Side chains at the interface of a minibinder and a Gp84-like protein

The target was a Gp84-like domain-containing protein from Caudoviricetes, the tailed phages. Its sequence, which may be one domain of the protein, was: MTTAYGDTYLAELRRQREEILSDGEHATCRLCQEELEEIDRKIAERSNPTLPDVKLWVLEARSASEPAKEPSRIYASHPQALRDHLTGMAARSGVAKVVDTGDMSGRIDSLGLAIMTWSIREA

The starting design was a helical minibinder of 76 residues: SLEDLRREISRLERMFARDTSARTRKYIKGRLKEALEELYRLALPDNPIWIELVERIKKLLFDQLQVDFEIMFANQ

A model of the two together, with the target as the first chain:
């Protein structure tokens, strides 16, 4: 989830904040106060993206050979993070591929064999 | 032969049970690829031992992938 844009964006937000604060009239300026509030909100979101009350998503993964077994679960605050986990898992394997079978579901094939099914949903 | 492949797959299963390191997983995947290629060369899809060995290869590949899954969980 962290990207070079995240670091640059945060730095720019802080620069903008300092610019408004350096104006001695900011305390009596309603537009300046509204702008500072928006900037502070964005900084908080960027600095702490996994807040306790953020909606959770779950990746469930099942063995294709043992479908009755309880699935493995990973949680994240955003479904793209779960998709990135699938892609990373397959890449580290060196022999596995992620195959989408639905919008938020699919399988992993390894050496041409379907070995895992997965789904992503809100927890 | 299917018996030889069965012994090899059993050996790989025991090896993974003792050592889940990246080096061992890489070795096992290479051996499983060779075993699967031999199974396809034999082409005995109605033979119950042949079917068993394909399923055991699938399970071992899944179990190895599960190690990566658990590593990602621990890093959250």
């Amino acid at each position: 989830m962290t990207t070079a844009y995240g670091d640059t964006y945060l730095a720019e937000l802080r620069r903008q904040r300092e610019e408004i604060l350096s104006d001695g009239e900011h305390a009596t300026c309603r537009l300046c106060q509204e702008e500072l509030e928006e900037i502070d909100r964005k900084i908080a979101e960027r600095s702490n993206p996994t807040l306790p009350d953020v909606k959770l998503w779950v990746l469930e993964a099942r063995s294709a050979s043992e479908p009755a077994k309880e699935p493995s679960r990973i949680y994240a605050s955003h479904p793209q993070a779960l998709r990135d986990h699938l892609t990373g898992m397959a890449a580290r394997s060196g022999v596995a591929k992620v195959v989408d079978t639905g919008d938020m579901s699919g399988r992993i094939d390894s050496l041409g064999l379907a070995i895992m099914t997965w789904s992503i949903r809100e927890a | 032969s299917l018996e030889d492949l069965r012994r090899e797959i059993s050996r790989l299963e025991r090896m993974f049970a003792r050592d889940t390191s990246a080096r061992t997983r890489k070795y096992i995947k290479g051996r499983l690829k060779e075993a699967l290629e031999e199974l396809y060369r034999l082409a005995l899809p109605d033979n119950p031992i042949w079917i068993e060995l394909v399923e055991r290869i699938k399970k071992l590949l899944f179990d190895q992938l599960q190690v990566d899954f658990e590593i990602m969980f621990a890093n959250q």

The site on the target combined a helix (H85, G88, M89, R92, S93), strands (R62, S63, A96, I108, S110, L113 to M116) and loops (A64 to E66, V95, L111). The binder's third helix made most of the contacts, while its second helix contributed K29, K33 and L36. All structures and all effects of edits described here were computed, not measured.

The first candidate carried L36I, which, per the model, probably did not alter affinity for the target. In the binder's second helix, L36 had rested against target L113, and isoleucine touched both L111 and L113. Either isomer seemed to suit this hydrophobic patch, and the starting design remained the best so far.

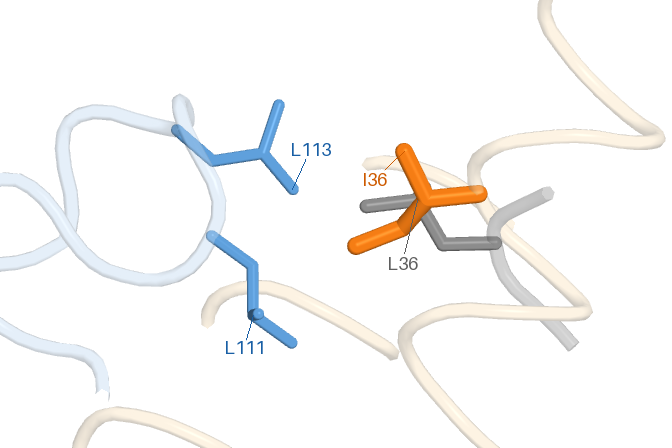
L36I is shown with target L111 and L113, the old side chain in gray, the new one in orange and target residues in blue. The close-ups each come from a single predicted structure, whose polar contacts are dashed; the text follows the consensus of the predictions, so the two can differ.

Once L36H+F62T was made, the binder was predicted to grip the target far more loosely than the starting design. L36 had met target L113, and F62, in the third helix, had covered target R62, S63, I115 and M116. The variant could not be placed reliably on the target. Putting polar residues at these hydrophobic contacts probably cost packing, but neither edit could be blamed alone, and both were dropped.

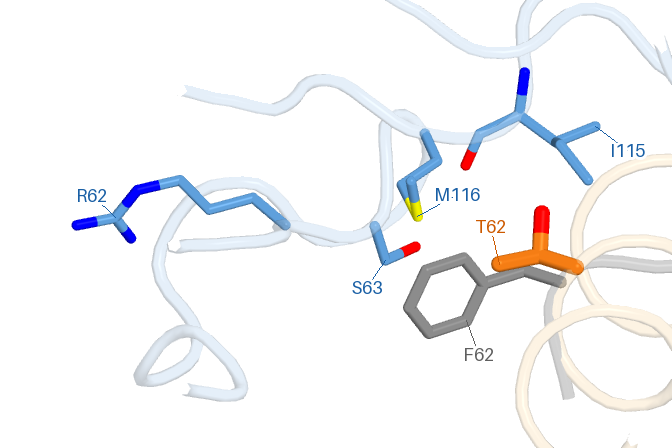
F62T is shown on the earlier design's pose with target R62, S63, I115 and M116.

With E55D introduced, the modelled interaction weakened greatly. E55, in the binder's third helix, had formed a hydrogen bond with target loop residue S65, and no dependable pose emerged for the variant. Aspartate keeps the charge but is one methylene shorter, so it may have fallen short of the serine. The edit was not kept.

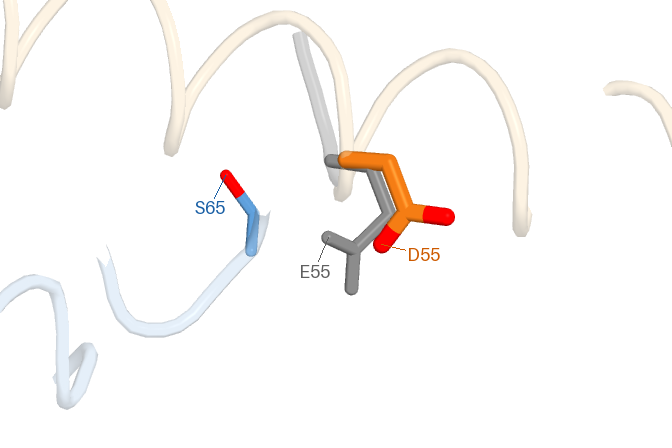
E55D is shown beside target S65.

With K59Y in place, the binder was expected to bind much worse. K59, also in the third helix, had lain against target E66, whereas the tyrosine variant's placement was uncertain. A flexible, positive side chain plausibly suited this acidic loop residue better than a bulky neutral ring. Lysine stayed.

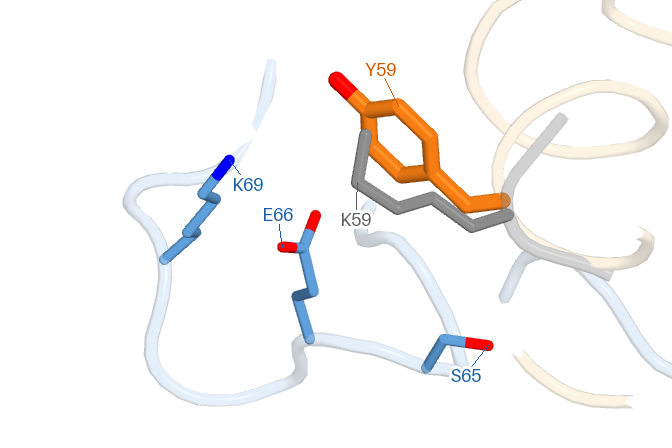
K59Y is shown on the earlier design's pose with target S65, E66 and K69.

The K58I+M72Q candidate bound far less strongly than the starting design in the prediction. Along the third helix, K58 had leaned on target L113 and I115, and M72 on target H85 and R92. The model gave no trustworthy arrangement for the variant. Isoleucine's shorter reach or glutamine's polarity could have been responsible, and both edits were discarded.

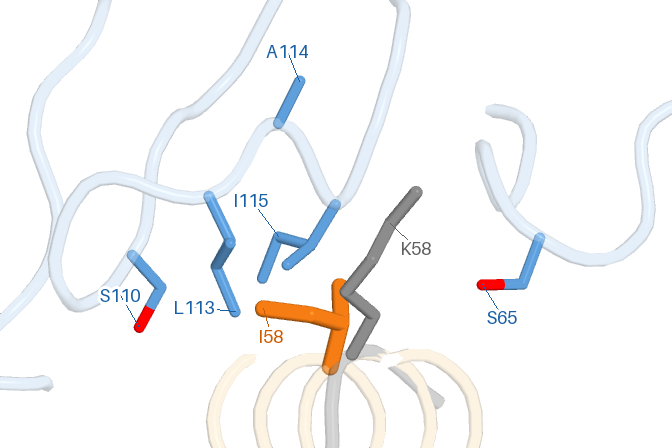
K58I is shown on the earlier design's pose with target S65, S110, L113, A114 and I115.

According to the model, F62Y probably lowered affinity sharply. The binder's phenylalanine had sat on target strand residues, including I115 and M116, and with tyrosine the binding pose became uncertain. The only addition was a hydroxyl, which may have lacked room or a hydrogen-bonding partner. F62 was retained.

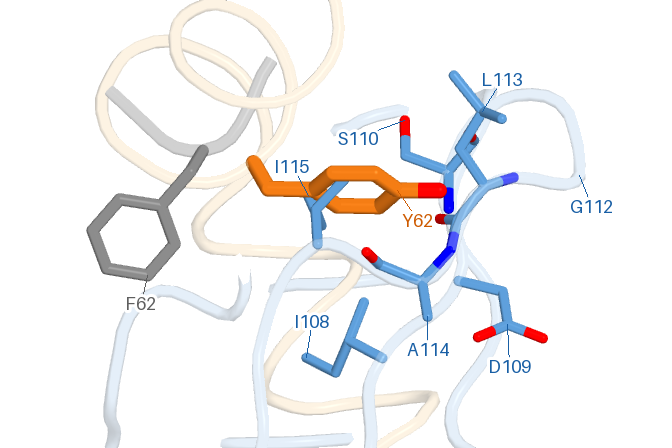
F62Y is shown on the earlier design's pose with target residues including I108, S110, L113 and I115.

After L61I, the binder's predicted grip was much looser. L61, in the third helix, had nestled against target S110, L111 and I115, and the variant had no reliable placement. Isoleucine is similarly hydrophobic but branches closer to the backbone and favors helices less, so shape or helix stability may have mattered here. Leucine stayed.

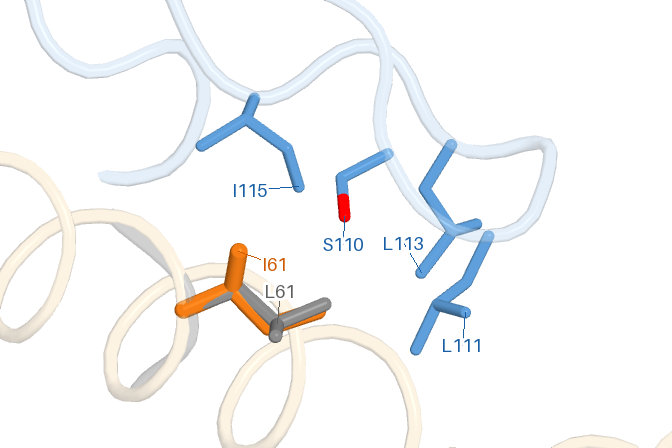
L61I is shown with target S110, L111, L113 and I115.

Once I71E was introduced, the computed interaction strengthened. I71, late in the third helix, had made no lasting contact with the target, whereas glutamate formed a salt bridge with target R92. Binder D68 also gained contact with target S93, and binder M72 with target G88. In exchange, binder Q66 lost its hydrogen bond to target S72, and binder F69 left target L59 and A61. The new charge pair plausibly outweighed those losses, and this candidate became the best design so far.

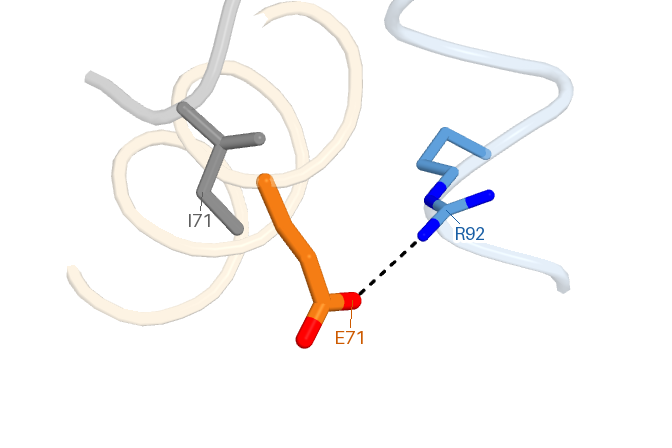
I71E is shown with target R92, the old binder laid onto the new pose.

With K58M added to the I71E design, the binder was expected to bind far worse. K58 had lain across target L113 and I115, and the model could not settle on a pose with methionine. Those hydrophobic contacts did not explain the result, since methionine should suit them. Lysine's charged tip may have mattered, which would also fit the earlier candidate containing K58I. The edit was dropped.

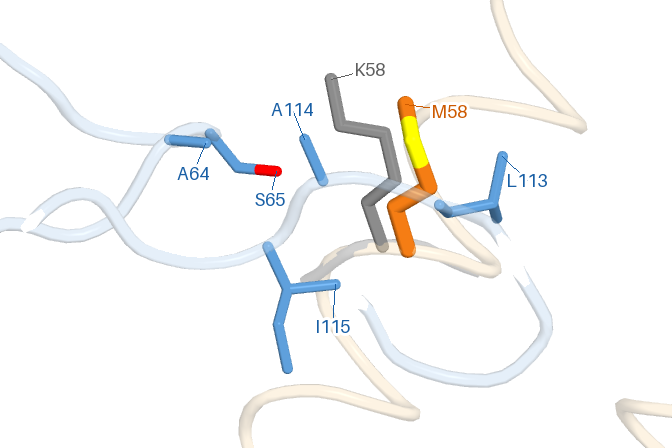
K58M is shown on the earlier design's pose with target A64, S65, L113, A114 and I115.

The K59R candidate was predicted to bind about as strongly as the best design so far. Lysine had rested against target E66, while arginine only grazed target S65. Set beside K59Y, this suggested that a flexible, positive side chain near the loop counted for more than the exact contact. The edit was not carried forward.

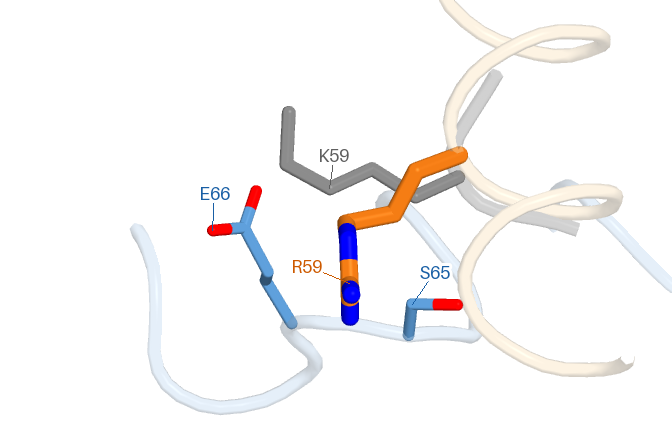
K59R is shown with target S65 and E66.

Per the model, L65Y probably reduced affinity by a large margin. L65, in the middle of the third helix's binding face, had touched target M89, I108 and I115. Tyrosine kept these partners and added target S93, A96 and M116, but binder K58 and L61 both lost target I115, and binder K59 lost target E66. The larger ring seemed to pry its neighbors away, and it was rejected.

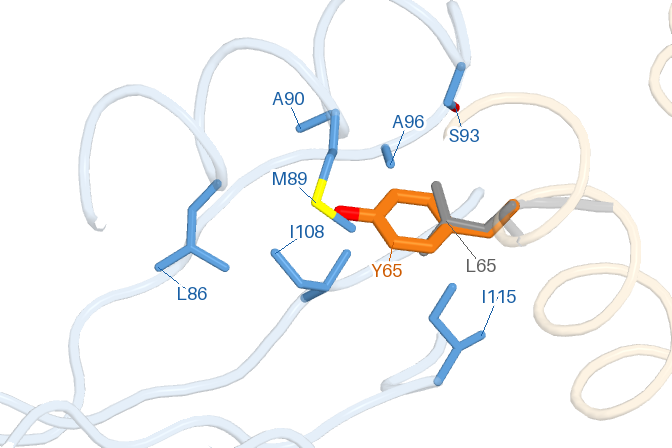
L65Y is shown with target residues including M89, S93, A96, I108 and I115, the old binder laid onto the new pose.

Once L65F was made, the binder was modelled to hold the target more loosely than the best design so far. Phenylalanine reached the same target residues as tyrosine, but elsewhere only the contact between binder K58 and target I115 was lost. The milder decline suggested that ring bulk was costly and that tyrosine's hydroxyl added to the cost. L65 was kept.

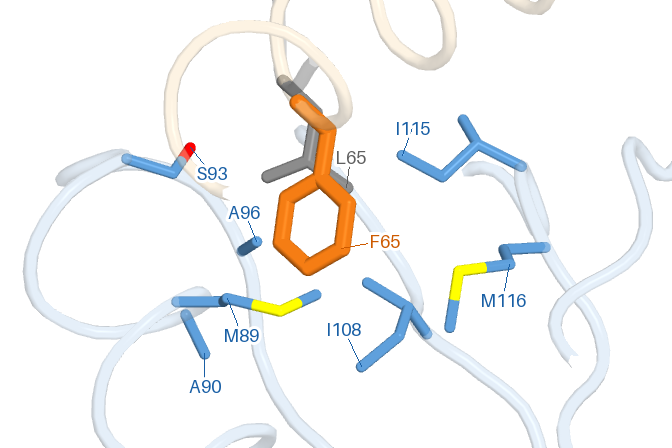
L65F is shown with target M89, A90, S93, A96, I108, I115 and M116.

On introducing D68W, the predicted interaction weakened greatly. D68, in the third helix, had sat against target R92 and S93, and tryptophan met M89 and R92 instead. Some contacts appeared elsewhere, including the hydrogen bond from binder Q66 to target S72, but binder M72 lost target G88 and binder F73 lost target H85. Replacing a negative charge beside the arginine with a large ring probably spoiled the fit to the target helix. Aspartate stayed.

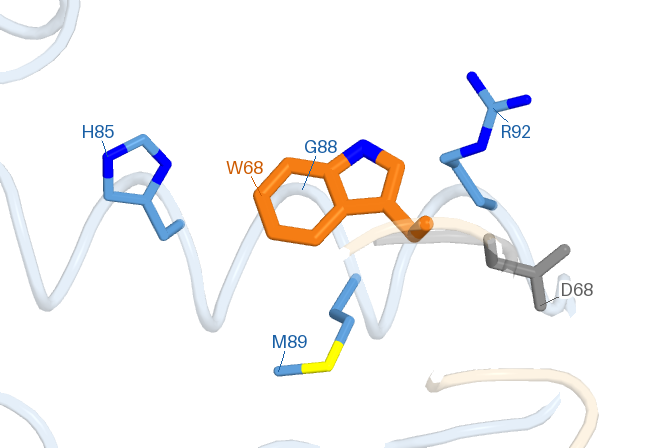
D68W is shown with target H85, G88, M89 and R92, the old binder laid onto the new pose.

With F73M in place, the binder was expected to bind far better. At this position near the end of the third helix, both side chains touched target H85, and binder E71 now lay against target R92 as well as pairing with its charge. Flexible methionine may have let the helix settle more comfortably, although so small a change in contacts hardly explained so large a gain. I71E+F73M became the best design so far.

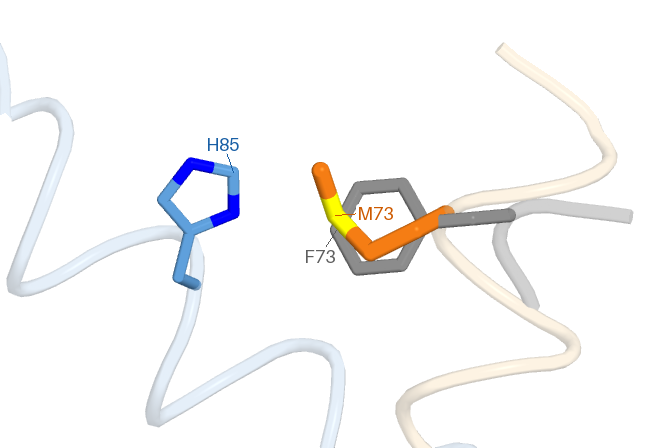
F73M is shown beside target H85.

The L36I+F69A candidate was computed to bind more strongly than that design. I36 touched target L111 and L113, as L36 did by then. In the third helix, F69 had contacted target I74, H85 and M89; alanine kept only M89, while binder M72 gained target H85 and M89. Removing the ring may have made room for M72. L36I alone had been neutral in the starting design, but F69A was never tried alone, so the credit went to the pair, and both were carried forward.

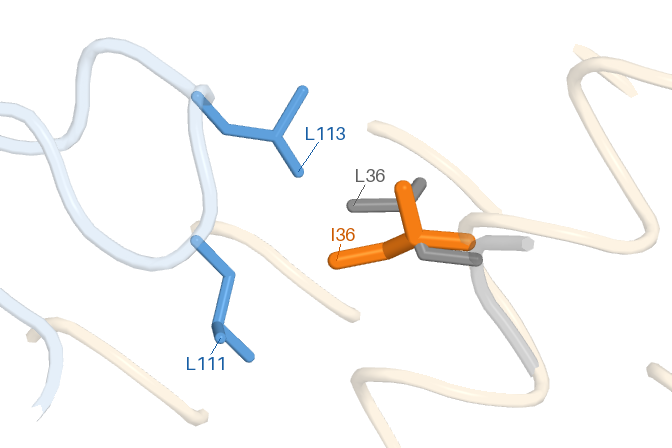
L36I is shown with target L111 and L113.

After D68T, the modelled grip was far looser than that of the best design so far. D68 had contacted target R92 and S93, but threonine found no consistent partner. The binder shifted, and its E71 lost the salt bridge to target R92. As with D68W, the result suggested that an acid at position 68 helped hold the binder against this arginine. The edit was discarded.

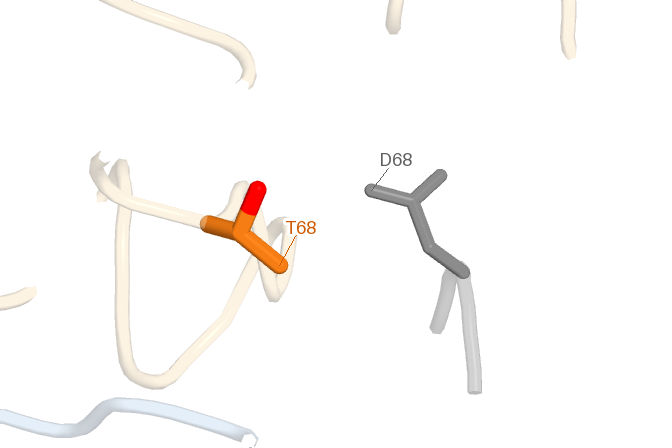
D68T is shown with the old binder laid onto the new pose and no target residue close enough to draw.

Once D68E+E71D was introduced, the predicted interaction remained about the same. Binder E68 kept the contacts with target R92 and S93, whereas the shorter D71 lost the salt bridge and merely brushed R92. The longer acid at 68 may have compensated for the shorter one at 71, though neither edit was tested separately. The pair was not adopted.

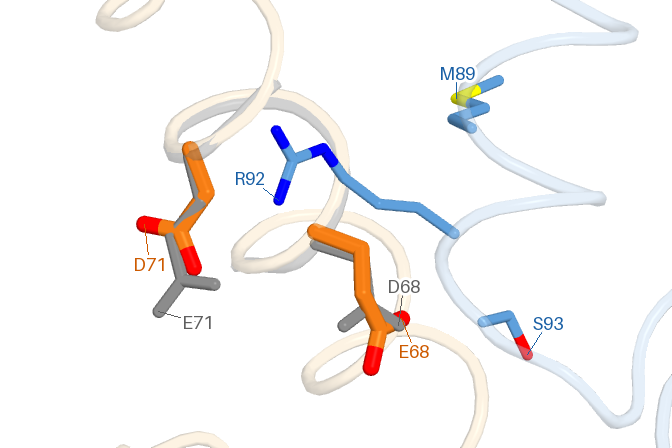
D68E+E71D is shown with target M89, R92 and S93.

The best design overall carried L36I+F69A+I71E+F73M. It had a confidently modelled interface and was predicted to bind far better than the starting design. Its sequence was: SLEDLRREISRLERMFARDTSARTRKYIKGRLKEAIEELYRLALPDNPIWIELVERIKKLLFDQLQVDAEEMMANQ

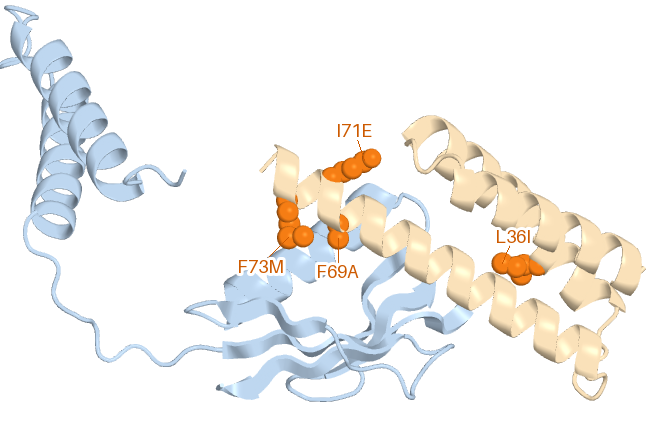
The whole final complex is shown with the target in pale blue, the binder in pale orange and the side chains that differ from the start as orange spheres.

For this target, the predictions favored a closely fitted hydrophobic core on the binder's third helix: L61 against target S110, L111 and I115, F62 against target S63, I115 and M116, and L65 against target M89, I108 and I115. Beside the core, they favored lysine at binder position 58, lysine or arginine at 59, and glutamate over aspartate at 55, although E55 made no steady contact in the final model. On the second helix, leucine or isoleucine at 36 suited target L111 and L113. Binder K29, hydrogen-bonded to the backbone of target S93, and binder K33, against target L111, were never varied.

Facing the target helix, the predictions favored acids at binder positions 68 and 71 around target R92, and methionine at 73 against target H85. The best design also kept M72 spread along that helix, next to a small residue at 69 that was tested only together with I36. The changes to avoid, by these predictions, were aromatic rings at binder positions 59, 65 and 68, loss of charge at 58, 59 or 68, and the seemingly conservative edits E55D, L61I and F62Y.